# Fitting a nanobody to a hydrophobic patch ringed with charge

The site on this sensory transduction regulator from Xanthomonadaceae poses a mixed chemical problem. Its strands display methionine, isoleucine, proline and aromatic side chains, with acidic and basic residues close by. A binder has to cover the greasy surface while leaving any polar groups it buries with suitable partners.

Target sequence: MSPPRLACALLLAALPIHAHAAGKEPDPGVAPLLEQLGYRYEIDGDGDYKLIMAIEDDDRTQMVFVRSPVESYGRHRIREIWSPAYKADGGTFPAPVANRLLEASNDLKLGAWVKNGGYAMLVVKIDADAGAEALEQAITAAVTSADEMERELAGDLASDEF

The binder is a 123-residue nanobody, whose three binding loops are called CDR1, CDR2 and CDR3.

Starting sequence: EVQLVESGGGLVQPGGSLRLSCAASGFSSIGSHVIGWVRRAPGKGEELVAYIYPRFDFTWYADSVKGRFTISADISKNTAYLQMNSLRVEDTAVYYCARIKGLSGDGPEYDYWGQGTLVTVSS

This is the structural model for those sequences.
């Protein structure tokens, strides 16, 4: 069975390793920026950079994700930063929550609320080639906006009237 | 004062199951924090085996336990759980509940620890 097989493993020509870097591989351009900023992070199973940020002397924490995928629209290359503020049981937002998130998005200077499955995510979009300062500002906006909304929804929904 | 109190450890045969509990007090809610399970065995050092951010049910598992252990939380009871299935002799350790303050290149930072509960897996 001499062949065979060129490689037996056949991995040679396909170098599928390069083709398979997509999707789940961390974007190597993100880590240096986070390290320059002094941020601590973990790379998750999706290849995204997960940060846990302490708020008000460790009274609360907020999770934020710097996404590895770069989205393109024309000449725009987009990095997304996500931070969750709400999870709906059953996947559907109550109307007061949905309306509040839409109204809050109109007031944000950076980012907007996005329904992703059952989650309300603050999504900040920046130039994927931006440097550390722009990334820091996006992370800060995501963390502070998501923390504020999480607190509002936990309190105001209990009272029913905004 | 913040306290974390573990329970549910004990002696079990290989292939068996145990469920650990971590009751938190002194928190307003565990939903706003990352809660982890850390184990220490003689000669093996410290290993974070799982964590959860309960409000959003975001979880993580070490490769050594993935598929066998399940972390969960009941925010209304201020309690986190570790369901351990298909236990092996090498899972023998003291298991600690801990609050994770942050993640770093040198590993997680913890600010509060429970006193631990012993899990022994042996014939």
């Amino acid at each position: 069975m001499s062949p065979p097989r060129l490689a037996c493993a056949l991995l040679l020509a396909a170098l599928p390793i390069h083709a398979h870097a997509a999707g789940k591989e961390p974007d190597p351009g993100v880590a240096p920026l986070l390290e320059q900023l002094g941020y601590r992070y973990e790379i998750d199973g999706d290849g995204d950079y997960k940060l846990i940020m302490a708020i008000e002397d460790d009274d609360r924490t907020q999770m934020v994700f710097v996404r590895s995928p770069v989205e393109s629209y024309g000449r725009h290359r987009i990095r997304e930063i996500w931070s969750p503020a709400y999870k709906a049981d059953g996947g559907t937002f109550p109307a007061p929550v949905a309306n509040r998130l839409l109204e809050a998005s109109n007031d944000l200077k950076l980012g907007a609320w996005v329904k992703n499955g059952g989650y309300a995510m603050l999504v900040v979009k920046i130039d994927a080639d931006a440097g550390a300062e722009a990334l820091e500002q996006a992370i800060t906006a995501a963390v502070t906006s998501a923390d504020e909304m999480e607190r509002e929804l936990a309190g105001d929904l209990a009272s029913d009237e905004f | 004062e913040v306290q974390l109190v573990e329970s549910g450890g004990g002696l079990v045969q290989p292939g068996g199951s145990l469920r650990l509990s971590c009751a938190a007090s002194g928190f307003s809610s565990i939903g706003s924090h990352v809660i982890g399970w850390v184990r220490r065995a003689p000669g093996k050092g410290e290993e974070l085996v799982a964590y959860i951010y309960p409000r959003f049910d975001f979880t993580w598992y070490a490769d050594s336990v993935k598929g066998r252990f399940t972390i969960s939380a009941d925010i209304s009871k201020n309690t986190a759980y570790l369901q351990m299935n298909s236990l092996r002799v090498e899972d023998t350790a003291v298991y600690y509940c801990a609050r994770i303050k942050g993640l770093s290149g040198d590993g997680p930072e913890y600010d509060y620890w429970g006193q631990g509960t012993l899990v022994t897996v042996s014939s």

All structures here are computed, so every effect on binding is a prediction rather than a measurement. Numbering runs sequentially along each chain and follows no antibody scheme. Each trial mutates the running best, beginning with the starting design. Mutated residues are always the binder's, and the partners they touch are the target's.

## CDR2 and the charged rim

Trial 1 is Y51->V + D57->E + F58->L. Binder Y51 hydrogen-bonds to target E42 and K50, D57 grazes K87, and F58 rests against M63, F65, P84 and Y119. Does the variant bind more tightly or more loosely than the starting design?

Result: More loosely, by prediction. No reliable pose emerges, but valine cannot make tyrosine's side-chain hydrogen bonds, which may be part of the cost.

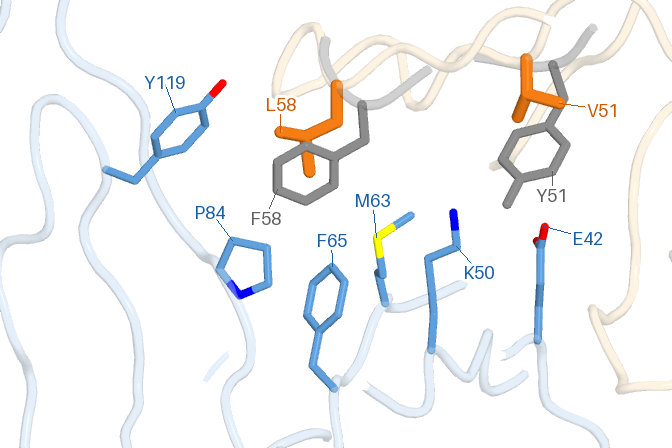
F58->L and Y51->V (old side chains gray, new ones orange) beside target E42, K50, M63, F65, P84 and Y119 (blue). The close-ups each come from a single predicted structure, whose polar contacts are dashed; a bond that most other predictions lack is treated as absent in the text.

Trial 2 is Y53->R + G102->D + G105->P. Binder Y53 touches target M63 and hydrogen-bonds to the T61 backbone, G102 brushes I52, and G105 has no steady partner. Is affinity enhanced over the running best?

Result: Yes, predicted affinity is enhanced, and all three mutations carry forward. R53 keeps the old contacts and adds a salt bridge to target E150, D102 pairs with R40, and P105 lies against Y41. Binder L103 and S104 also gain contacts, while F56 loses target K87. The two new charge pairs plausibly help, though neither is tested alone.

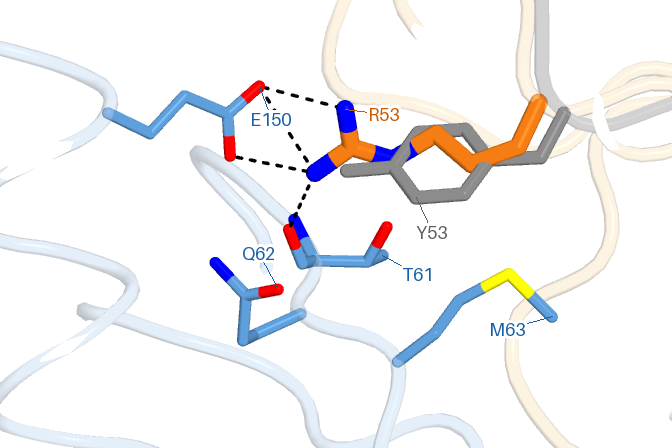
Y53->R with target T61, Q62, M63 and E150.

Trial 3 is F58->L + I100->L. Binder F58 covers target M63, F65, P84 and Y119, while I100 only skims I52. In what direction, if any, does binding move?

Result: Upward in the model, making this the running best. L58 packs against Y119 alone, and L100 still hardly reaches I52. The contacts do not explain the gain.

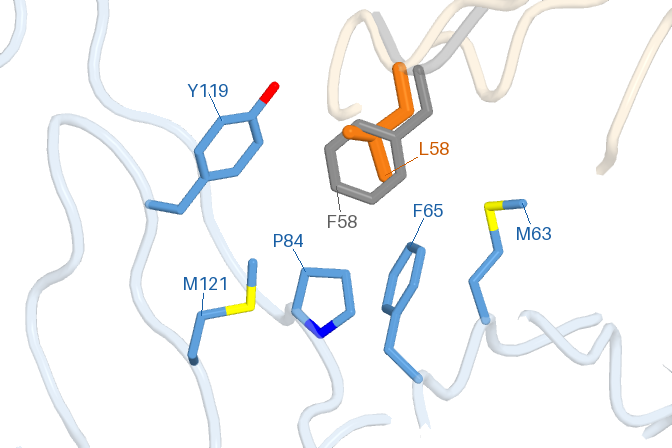
F58->L with target M63, F65, P84, Y119 and M121.

Trial 4 is R55->I + F56->Y. Binder R55 forms a salt bridge with target E150. F56 sits against P84, A85, Y86 and E150, and its backbone hydrogen-bonds to Y119. How does the variant compare with the running best?

Result: It falls far short in predicted affinity. There is no trustworthy pose to inspect. Losing the charge pair with target E150 is a possible cause, but the two mutations cannot be separated here.

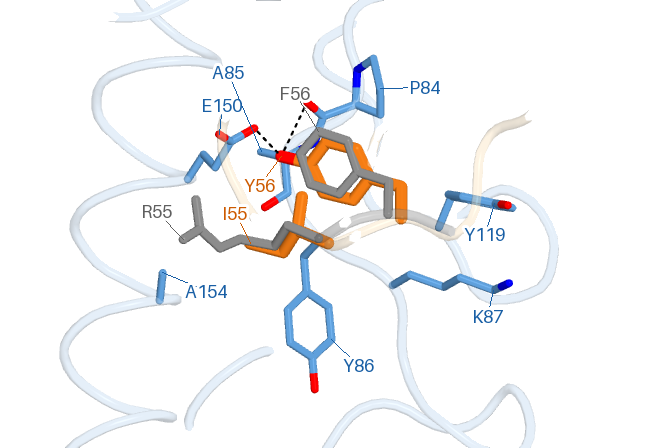
F56->Y and R55->I near target P84, A85, Y86, Y119 and E150.

## The CDR3 and CDR1 flanks

Trial 5 is R53->Y + D102->E + P105->G. Binder R53 contacts target T61 and M63 and pairs with E150, D102 pairs with R40, and P105 touches Y41. Is binding tightened or loosened?

Result: Greatly loosened, by the look of the prediction, and the binder cannot be placed with confidence. Glutamate preserves the charge at 102, so its extra length, glycine's flexibility or the missing arginine might be responsible.

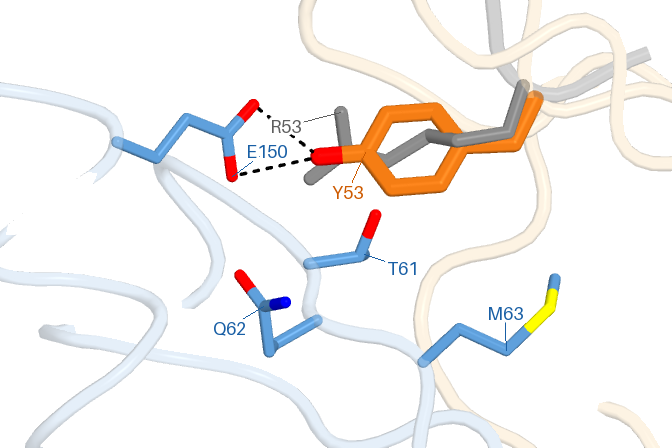
R53->Y with target T61, Q62, M63 and E150.

Trial 6 is R55->Y + L103->F + S104->D. Binder R55 pairs with target E150, and S104 lightly touches R40 and Y41. L103 nestles among E42, K50 and I52 and shares a backbone hydrogen bond with Y41. Does the variant gain or lose affinity?

Result: It loses a great deal of predicted affinity. Without a dependable pose, the suspects are a lost salt bridge and a ring that may not fit where leucine sits.

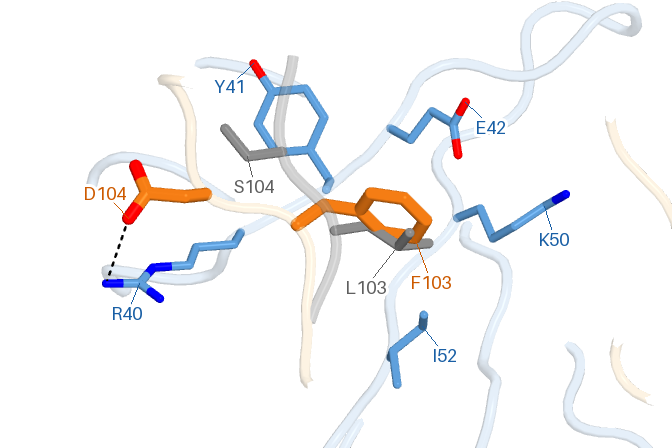
L103->F and S104->D with target R40, Y41, E42, K50 and I52.

Trial 7 is S32->H + D57->Y + D102->L. Binder S32 touches target R60 and bonds backbone to backbone with T61. D57 and D102 form salt bridges with K87 and R40, respectively. Does this variant bind more tightly or more loosely?

Result: Far more loosely, as computed, so the trial 3 design remains the running best. The geometry is uncertain, but removing two acids that face basic residues is probably costly.

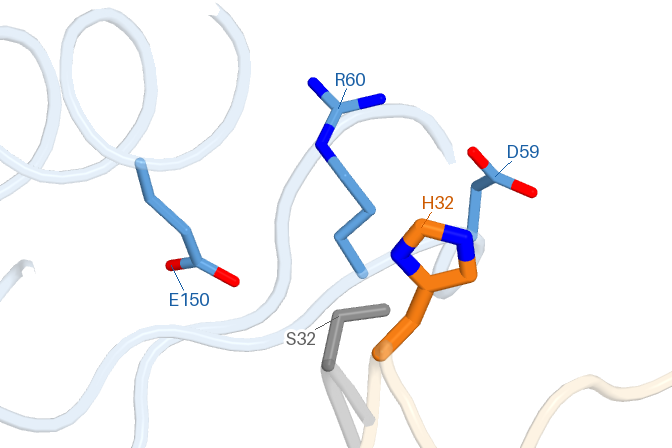
S32->H near target D59, R60 and E150.

## The surface around target P84 and E150

Trial 8 is R53->Y + F56->Y + L58->F. Binder R53 contacts target T61, M63 and E150, F56 lies along P84, A85, Y86 and E150, and L58 leans on Y119. Is affinity enhanced?

Result: Yes, modelled affinity is enhanced, and this becomes the running best. Y56 adds hydrogen bonds to target E150 and the P84 backbone and reaches K87, while F58 again covers M63, F65 and P84. Binder positions 53 and 57 give up their salt bridges. A well-partnered hydroxyl and broader aromatic packing may outweigh those losses.

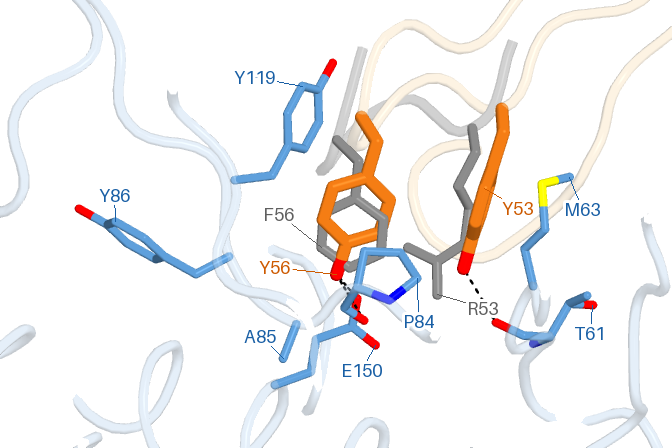
F56->Y and R53->Y among target T61, M63, P84, Y119 and E150.

Trial 9 is Y56->F + D111->Y. Binder Y56 hydrogen-bonds to target E150 and the P84 backbone, and D111 sits near the like charge of target D58. Which way, if any, does binding move?

Result: Sharply downward in the prediction. F56 keeps the packing but loses both of those bonds, and Y111 meets target D59 and R60. The pose shifts, breaking hydrogen bonds from binder S32, H33 and Y53 to the target backbone. These losses seem to exceed any relief from charge repulsion.

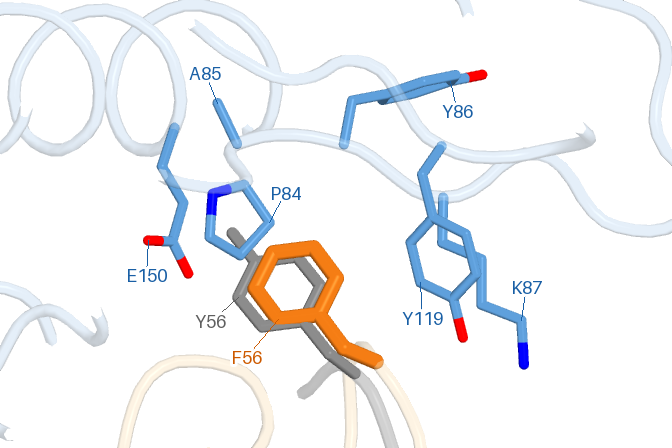
Y56->F with target P84, A85, Y86, K87, Y119 and E150.

Trial 10 is Y53->R + Y56->F. Binder Y53 contacts target T61 and M63, while Y56 bonds to P84 and E150. How does the variant measure up to the running best?

Result: It falls short in computed affinity. R53 regains its salt bridge to target E150, but F56 lacks the hydroxyl's two bonds and no longer reaches K87. The charge pair apparently cannot make up for them.

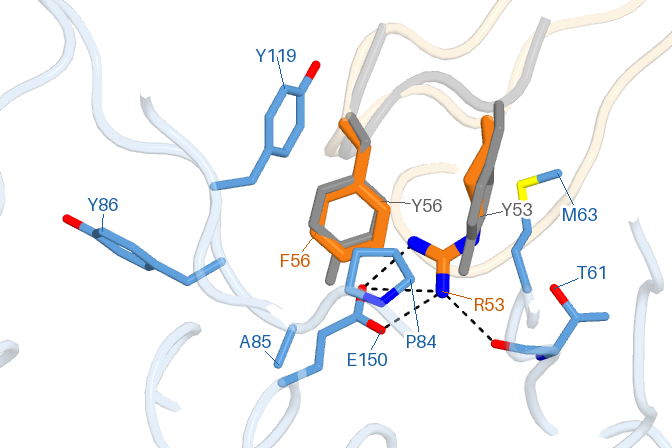
Y56->F and Y53->R among target T61, M63, P84, Y119 and E150.

## The target's M63 patch and nearby acidic edge

Trial 11 is F58->L + D111->Y. Binder F58 spans target M63, F65, P84 and Y119, and D111 lies near target D58. Is binding tightened or loosened?

Result: Loosened, going by the model. Y111 hydrogen-bonds to target D58, and binder W60 and R99 gain hydrogen bonds too, but L58 only grazes M63 and Y119. Lost packing may be the cost. Since leucine was part of the gain in trial 3, any such penalty may depend on the surrounding residues.

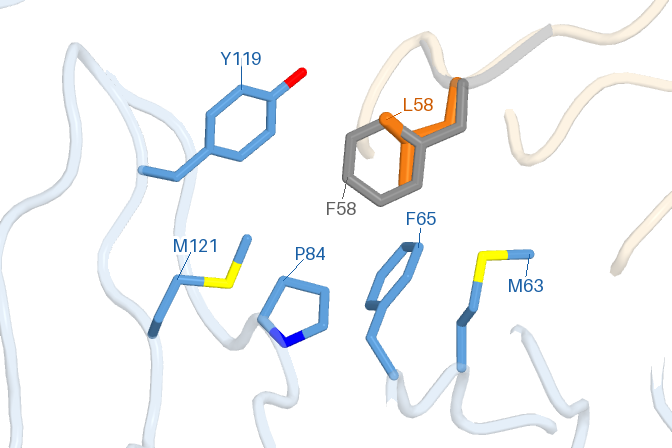
F58->L beside target M63, F65, P84, Y119 and M121.

Trial 12 is Y56->F + F58->L. Both binder rings touch target P84 and Y119, with Y56 also bonding to E150 and F58 covering M63 and F65. Is affinity gained or lost?

Result: Predicted affinity is lost, by a wide margin. The hydroxyl's bonds disappear, L58 retains only Y119, and the binder shifts. Binder D57 recovers its salt bridge to target K87, but trimming two neighboring anchors probably matters more.

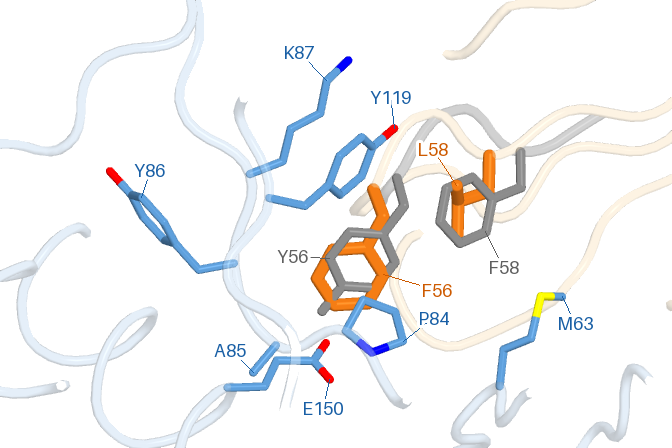
Y56->F and F58->L with target M63, P84, K87, Y119 and E150.

Trial 13 is Y53->R + Y56->F + D111->Y. Binder Y53 bonds to the target's T61 backbone, Y56 bonds to P84 and E150, and D111 is close to D58. Is binding tighter or looser?

Result: Much looser, by prediction. R53 pairs with target E150, and Y111 settles against D59 and R60. However, the hydroxyl's bonds are gone, and in the shifted pose binder positions 32, 33 and 53 lose hydrogen bonds to the target backbone. The resemblance to trial 9 suggests that these bonds help seat the binder.

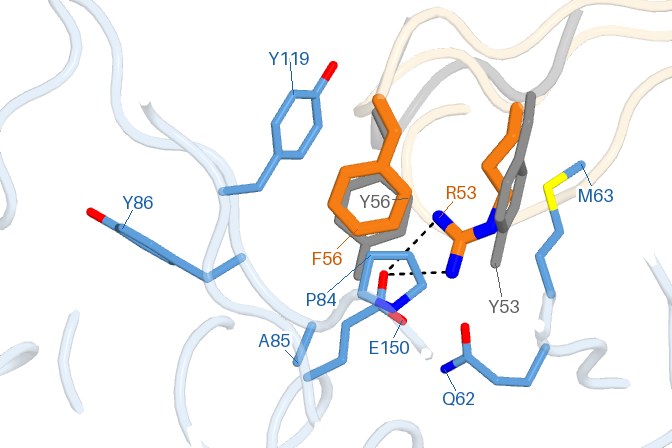
Y56->F and Y53->R near target Q62, M63, P84, Y119 and E150.

Trial 14 is F27->T + Y56->F + F58->L. Binder F27 has no lasting target contact, while Y56 and F58 cover the surface around target P84 and Y119. Does affinity improve?

Result: No, computed affinity is greatly diminished. The pose moves, F56 loses its bond to the P84 backbone and all contact with E150, and L58 merely skims M63 and Y119. T27 just brushes D59. Trial 12 suggests that the two CDR2 mutations are enough to explain the drop.

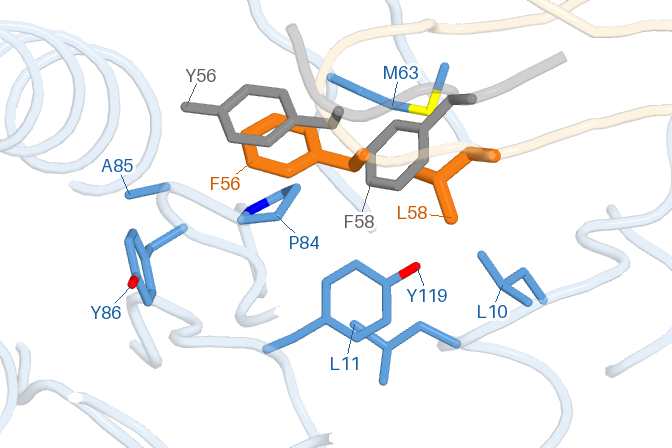
Y56->F and F58->L with target residues including M63, P84, A85, Y86 and Y119.

Trial 15 is Y53->N + Y56->F. Binder Y53 rests on target M63 and bonds to the T61 backbone, and Y56 bonds to P84 and E150. In what direction does binding go?

Result: Downward, as modelled. The binder shifts, N53 loses T61 and scarcely reaches M63, and F56 lacks the hydroxyl's bonds. Asparagine may be too short for a gap that both tyrosine and arginine can span.

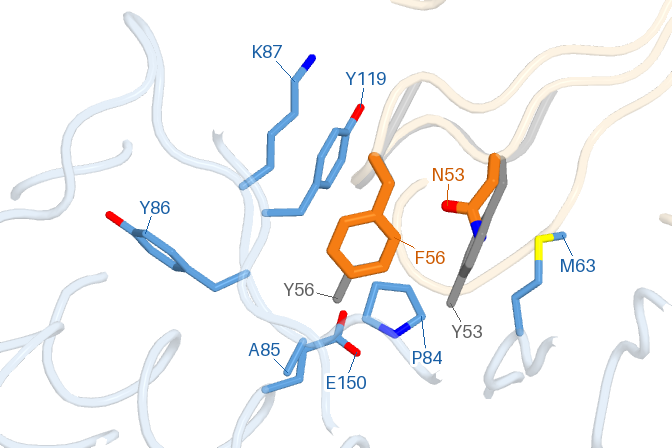
Y56->F and Y53->N with target M63, P84, Y86, Y119 and E150.

## The whole interface

The overall best is the trial 8 design, which differs from the start by F56->Y + I100->L + G102->D + G105->P. It is predicted to bind far better than the starting nanobody, with moderate confidence in the modelled interface.

Final sequence: EVQLVESGGGLVQPGGSLRLSCAASGFSSIGSHVIGWVRRAPGKGEELVAYIYPRYDFTWYADSVKGRFTISADISKNTAYLQMNSLRVEDTAVYYCARLKDLSPDGPEYDYWGQGTLVTVSS

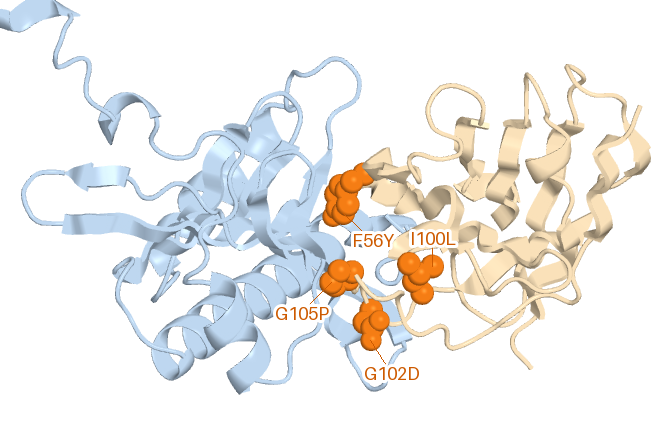
The final complex, with the target pale blue, the binder pale orange and the side chains that differ from the start as orange spheres.

The predictions favor an aromatic CDR2 with well-placed polar groups. Binder Y51 hydrogen-bonds to target E42 and K50, Y53 reaches T61 and M63, and F58 covers the hydrophobic patch. Binder Y56 bonds to target E150 and the P84 backbone, with R55 supplying a positive partner for E150. Every variant that returns Y56 to phenylalanine is predicted to bind less well, although that mutation never comes alone, and tyrosine does not rescue the variant with I55.

On the flanks, the models favor a short acid at binder position 102 facing target R40, leucine at 103 against target K50 and I52, and hydrogen bonds from binder S32 and H33 to the target backbone. They disfavor combinations that remove R55 or D102, shrink Y51 or Y53 to a small side chain, trim positions 56 and 58 together, or put tyrosine at 111. Because every trial changes several residues, these preferences are best read as advice about combinations.